# Tuning a minibinder against a bacterial aldolase

Target, 4-hydroxy-4-methyl-2-oxoglutarate aldolase: MYNFSVPDICDEFSDIQIGDLFLNSYGSKNKFFGQIHTAKCEHSNSIVKELVNEHGEGKVLLIEHAGSELCSMVGDQIAQKAYENKWNGILTNGCIRDVEIIQNIDMGVYAQNTYPKKTDKSVGIGKKDVPIKLGSVEINPGDWIYIDSNGWIISKKKLEL

Starting binder, 90 residues: MLKEKYPYASVFLEDKEGNEYFAKFEKKEKPTIYLLNGDGVELFSFEVDEEYLSKEEILKYSEEILKEKGLSIEDFKISFLGTEPIYVED

Computed backbone of the complex, before any changes:
Amino acid sequence: MYNFSVPDICDEFSDIQIGDLFLNSYGSKNKFFGQIHTAKCEHSNSIVKELVNEHGEGKVLLIEHAGSELCSMVGDQIAQKAYENKWNGILTNGCIRDVEIIQNIDMGVYAQNTYPKKTDKSVGIGKKDVPIKLGSVEINPGDWIYIDSNGWIISKKKLEL
Amino acid sequence: MLKEKYPYASVFLEDKEGNEYFAKFEKKEKPTIYLLNGDGVELFSFEVDEEYLSKEEILKYSEEILKEKGLSIEDFKISFLGTEPIYVED
């Protein structure tokens, strides 16, 4: 059980970045934290599929959709695989789908909105473990995220709470 | 001139029937090319001598490892995946 509050973190810590991208909670958990693994996608989410196949215990996957097209980055199969591999959560500036299924998965999933069409996994560019940008916030792999219903913050180190 | 090379990369492969694979270049103990199914389960692998591979070399090895399982790369749509590349003198 997590016993932190993002507002309290913002009141007590000054060496953090505060998320300025407004995200909606779709998974069954709306509060979580972890060390960040990054994905950066254009037109394809196949790097996300690769990453969720890996063991992710204690970690959060942050996905930057760097393209301008409307498509879902995460559906029920990717979210279920991430859960099976013990990821604490997934967060994206992109869209997701299958939200009726995802809401019952015991994991965190945050996204900007929903969109019913998936990417073409075989077209585009995907990178892992690269710097990403969500809103105005620049995020490096290995940074830490803390998120609840009030918002999210990025820290270069695990916070002492 | 410096060449763009990868210490890690993979190729996502999907055929028209929806079968999915990853051809992955990675060094654990030794540099190795892996063929994985869509769930990340290893199907085949072989060692290579190179510590870093260009995109072209990764695609060539991806074609080779697919052939070991009777698969042809032209039957797949492919996506090149990776980490940040390095730049090495050629």

The site includes a target helix carrying S46, I47, K49, E50 and N53, and a nearby stretch that runs from the loop at D120, K121 and S122 into the strand I125–K128. The binder meets it mainly with strands 2, 3 and 6. All structures and outcomes here are model predictions, so experiments could tell a different story.

Each variant is built on and compared with the working design, the highest-ranked sequence up to that point.

## The sheet facing K49 and K121

F12Q ranks far worse than the starting design. In binder strand 2, F12 rests against the target's S46 and K121, and with glutamine there the model cannot place the binder reliably. A flexible polar amide is probably a poor substitute for the ring's broad nonpolar face.

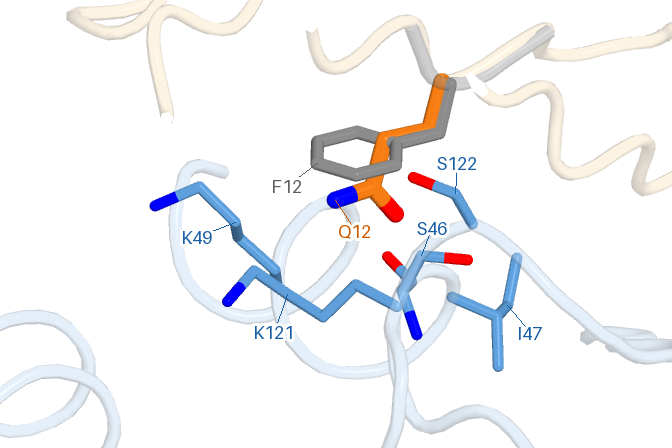
F12Q overlaid on the starting pose near S46, K49 and K121, with the old side chain gray, the new one orange and target residues blue. Only one of the repeated predictions is pictured each time, with dashes for its possible hydrogen bonds; the description keeps to bonds found in a majority of the models.

E20K with F22Y, both in strand 3, also ranks far worse. E20 forms salt bridges with the target's K49 and K121, while F22 lies against K49 and E50. The variant has no dependable pose. Putting a lysine between lysines is the obvious suspect, though the tyrosine's share is unknown.

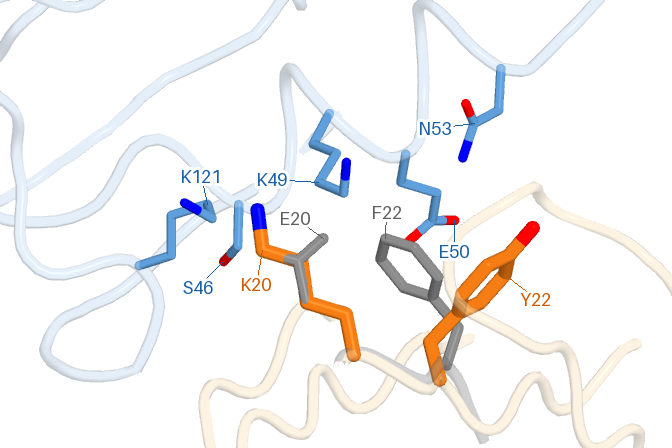
E20K and F22Y overlaid on the starting pose, near K49, E50 and K121.

## Strand 6 and the target strand

Combining G82E and T83D gives a far worse ranking. Binder G82 hydrogen-bonds backbone to backbone with the target's K128, which T83, in the following loop, only grazes. Acids might seem to suit K127 and K128, yet the model finds no convincing complex.

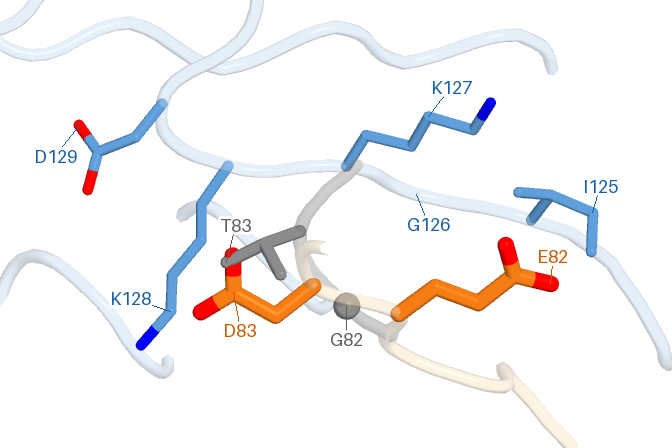
G82E and T83D beside target residues I125 to D129.

E29D plus G82I ranks far better and becomes the working design. Position 29, in a loop, has no stable target contact with either acid. I82 keeps the backbone bond to K128, adds one to G126, and lays its side chain against I125 and K127. Binder F80 also pairs with the G126 backbone, S79 bonds to S46, L81 reaches E50, and E14 no longer sits near the like-charged D120.

Isoleucine favors strand geometry and offers a nonpolar surface that glycine lacks. That makes G82I the likelier cause, although it is not tested alone.

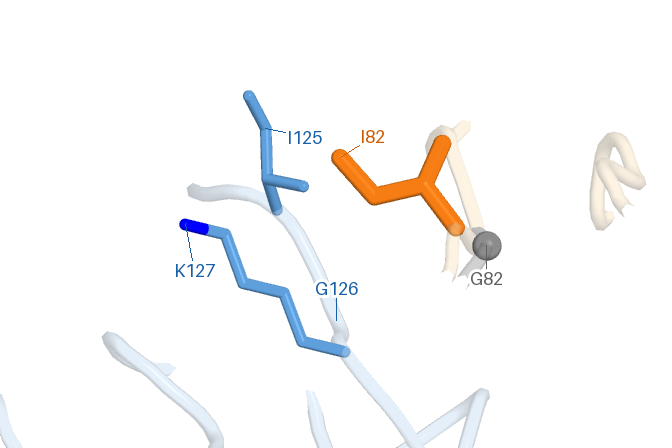
G82I next to I125, G126 and K127.

On this new background, I82E ranks far worse. The packing against I125 and K127 gives way to an uncertain pose. Both variants with glutamate here fare badly, suggesting that the spot wants nonpolar contact despite the nearby lysines.

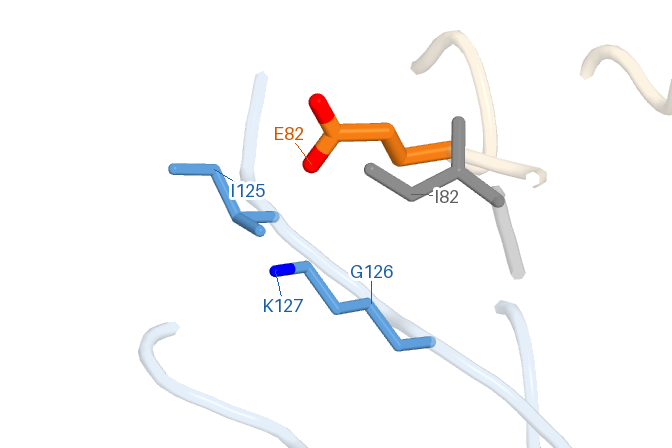
I82E next to I125, G126 and K127.

## Strand 6 and the target helix

L81N ranks better and is carried forward. Binder L81 sits against the target's S46, I47 and E50. Asparagine keeps the I47 contact and hydrogen-bonds to S46, while binder Y8 loses its bond to K128. An amide plausibly suits this partly polar surface better than a hydrocarbon does.

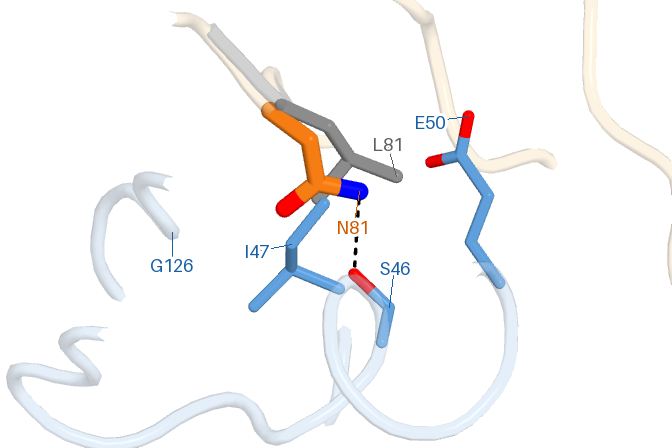
L81N among S46, I47, E50 and G126.

I33V together with S79G ranks better again, and both join the working design. Position 33, in strand 4, has no lasting target contact before or after. S79 bonds to the K121 backbone and touches S122, whereas glycine hardly reaches either. Meanwhile N81 gains a hydrogen bond to E50 and contact with G126, and E20 regains its bridge to K121. Removing the serine may let the strand settle, but the two changes cannot be separated.

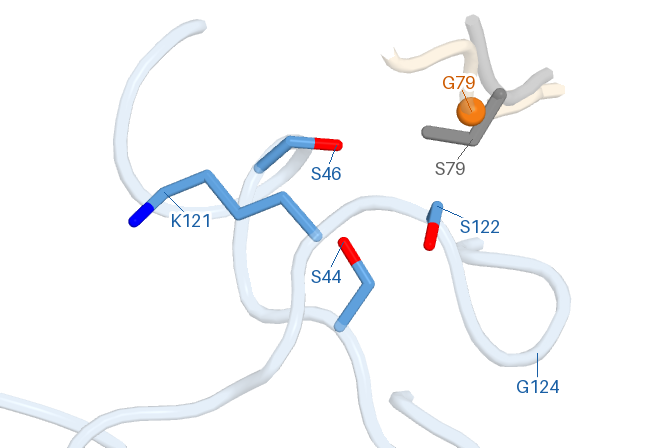
S79G near S46, K121 and S122.

G38Q with the reversion N81L ranks far worse. The binder loop at G38 makes a backbone hydrogen bond to the target's N53, which Q38 merely brushes. L81 touches more of the target, including L51, K127 and K128, but cannot make asparagine's bonds to S46 and E50. Binder K24 also loses its salt bridge to E54. The drop fits the earlier preference for asparagine, and the loop change may add to it.

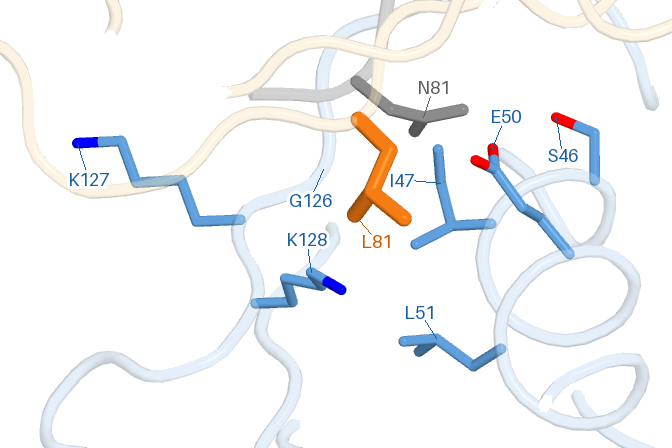
N81L surrounded by I47, E50, L51 and G126 to K128.

The ranking is worse for N81S with T83Q. Serine still touches I47 and G126 but lacks the bonds to S46 and E50, perhaps because it is too short. Q83 keeps threonine's K128 contact and adds a hydrogen bond to D129. That does not offset the losses, which also include the E20–K121 bridge and the F22–S46 and E84–V130 contacts.

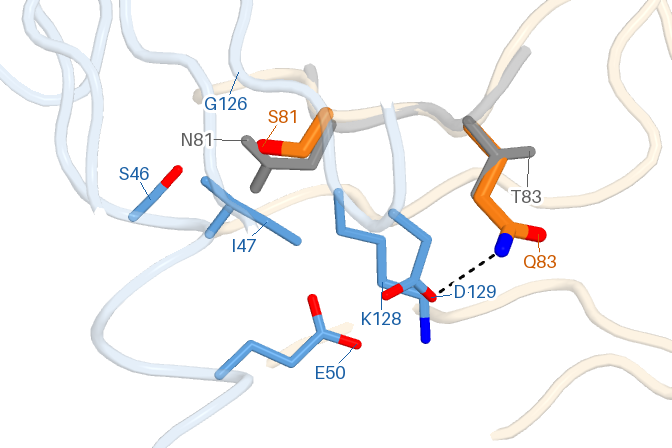
N81S and T83Q, with S46, E50, K128 and D129.

## Strand 3 and the lysines

E20A paired with F22M ranks far worse. Alanine gives up the salt bridges to the target's K49 and K121. Methionine touches only E50, where the ring covers S46, K49 and E50. Lost charge pairing and lost packing could each contribute.

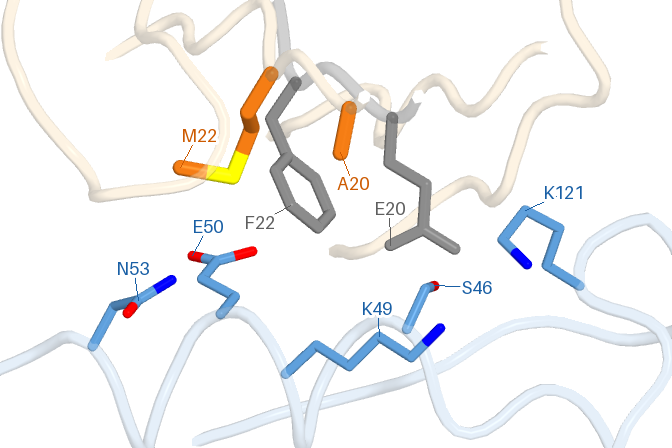
E20A and F22M facing S46, K49, E50 and K121.

E20R alone ranks far worse too, and its placement is unreliable. An acid that pairs with K49 and K121 becomes a base that should repel them. This isolates position 20 and supports the charge explanation for the E20K variant.

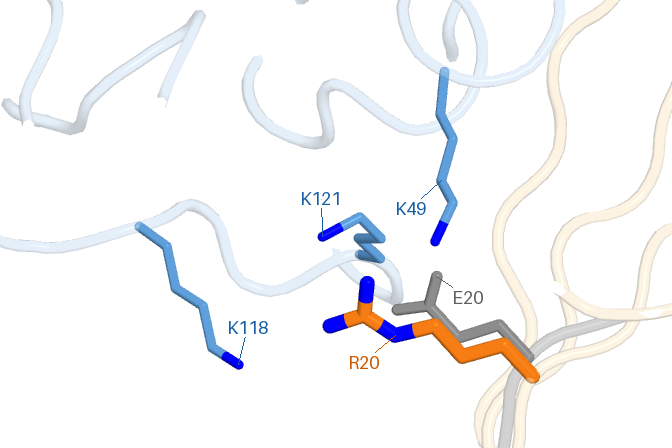
E20R overlaid on the working design's pose, near K49, K118 and K121.

## Around K128 and E50

I82M leaves the ranking about the same, so isoleucine stays. Methionine preserves the backbone bonds to the target's G126 and K128 and the packing against I125, but not against K127. Apparently neither that contact nor isoleucine's branching is essential.

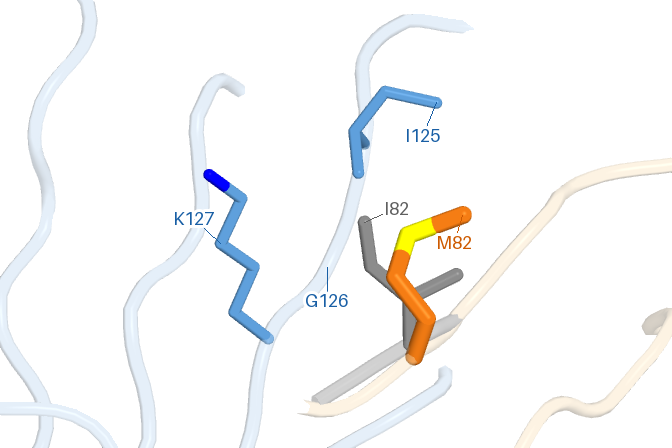
I82M beside I125, G126 and K127.

With S10G and T83L, the design ranks far worse. Binder S10, in strand 2, hydrogen-bonds to the target's E50, and glycine removes that hydroxyl while possibly loosening the strand. L83 keeps the K128 contact and adds D129, a charged neighbor for a nonpolar side chain. The E20–K121, F22–S46 and N81–G126 contacts also go. Either change could be responsible.

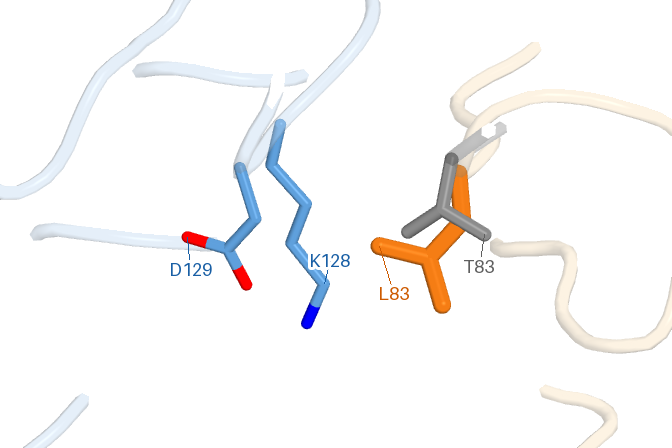
T83L beside K128 and D129.

## The S46–K121 patch

F12I with I78Y ranks far worse. I12 still meets the target's S46 but no longer reaches K121, and binder F22 loses contact with S46 and K49. In strand 6, I78 only skims K121 and S122, and the tyrosine only skims V123. Losing the ring at 12 is a plausible cause, though the bulkier Y78 could also disturb the binder.

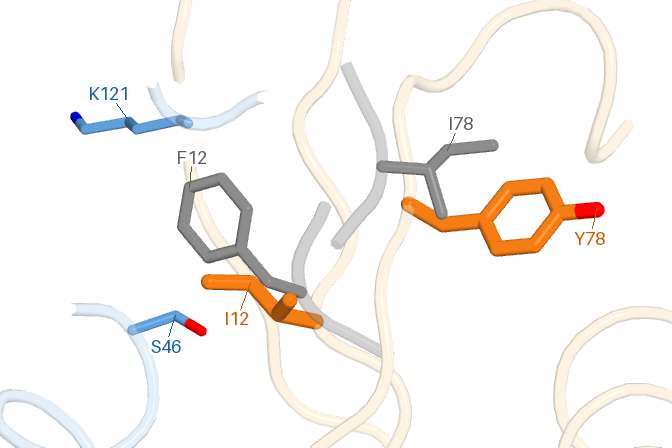
F12I and I78Y, with S46 and K121.

F12Y ranks about level with the working design and is not adopted. Tyrosine covers S46 and K121 as phenylalanine does. The E20–K121 bridge disappears at little apparent cost, so that particular bridge may be dispensable.

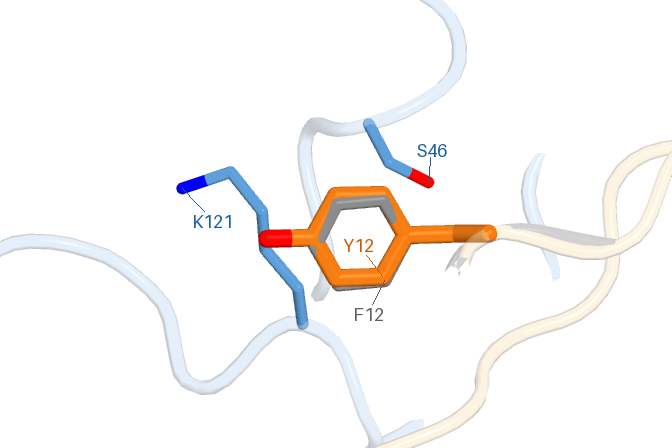
F12Y against S46 and K121.

F12W with E84D likewise ranks about the same and is left out. Tryptophan keeps the S46 and K121 contacts and extends to S122. In the loop after strand 6, E84 leans on the target's V130, while the shorter aspartate scarcely reaches V130 or P131. Binder K77 loses its salt bridge to D120. A larger ring seems acceptable, although opposing effects could be cancelling.

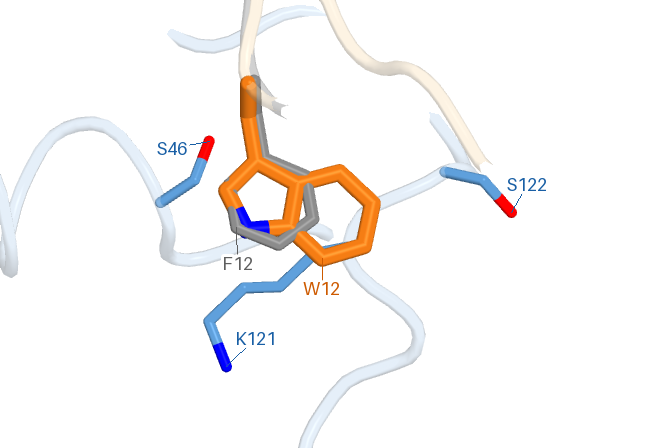
F12W against S46, K121 and S122.

## What this target wants

The best design carries E29D, I33V, S79G, L81N and G82I. It ranks far better than the start, and its predicted interface is confident.

Final sequence: MLKEKYPYASVFLEDKEGNEYFAKFEKKDKPTVYLLNGDGVELFSFEVDEEYLSKEEILKYSEEILKEKGLSIEDFKIGFNITEPIYVED

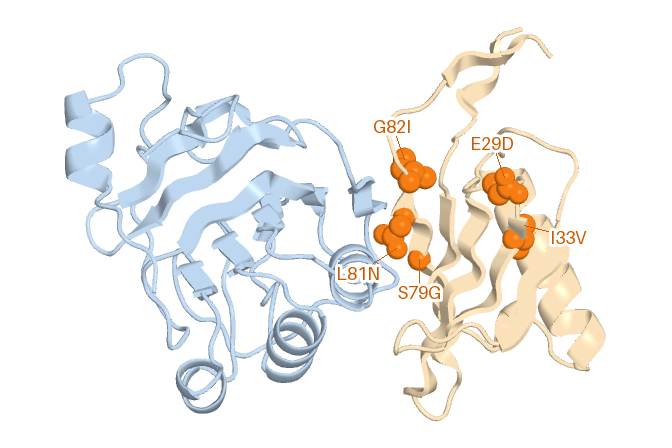
The final complex, with the target pale blue, the binder pale orange and side chains that differ from the start as orange spheres.

The predictions favor a binder strand that pairs with the target's G126 and K128 backbone through positions 80 and 82, with isoleucine or methionine at 82 covering I125. At 81 they favor asparagine, which can bond to S46 and E50. Position 12 does best with an aromatic ring across S46 and K121, and position 20 with glutamate facing the K49 and K121 pair.

S10, F22, G38 and T83 are sensible to keep, and G79 accompanies a gain, but all five are only tested alongside other changes. The clearest things to avoid are positive charge at 20, glutamate at 82 and glutamine at 12. Leucine at 81 also ranks below asparagine, even though it is the more hydrophobic choice.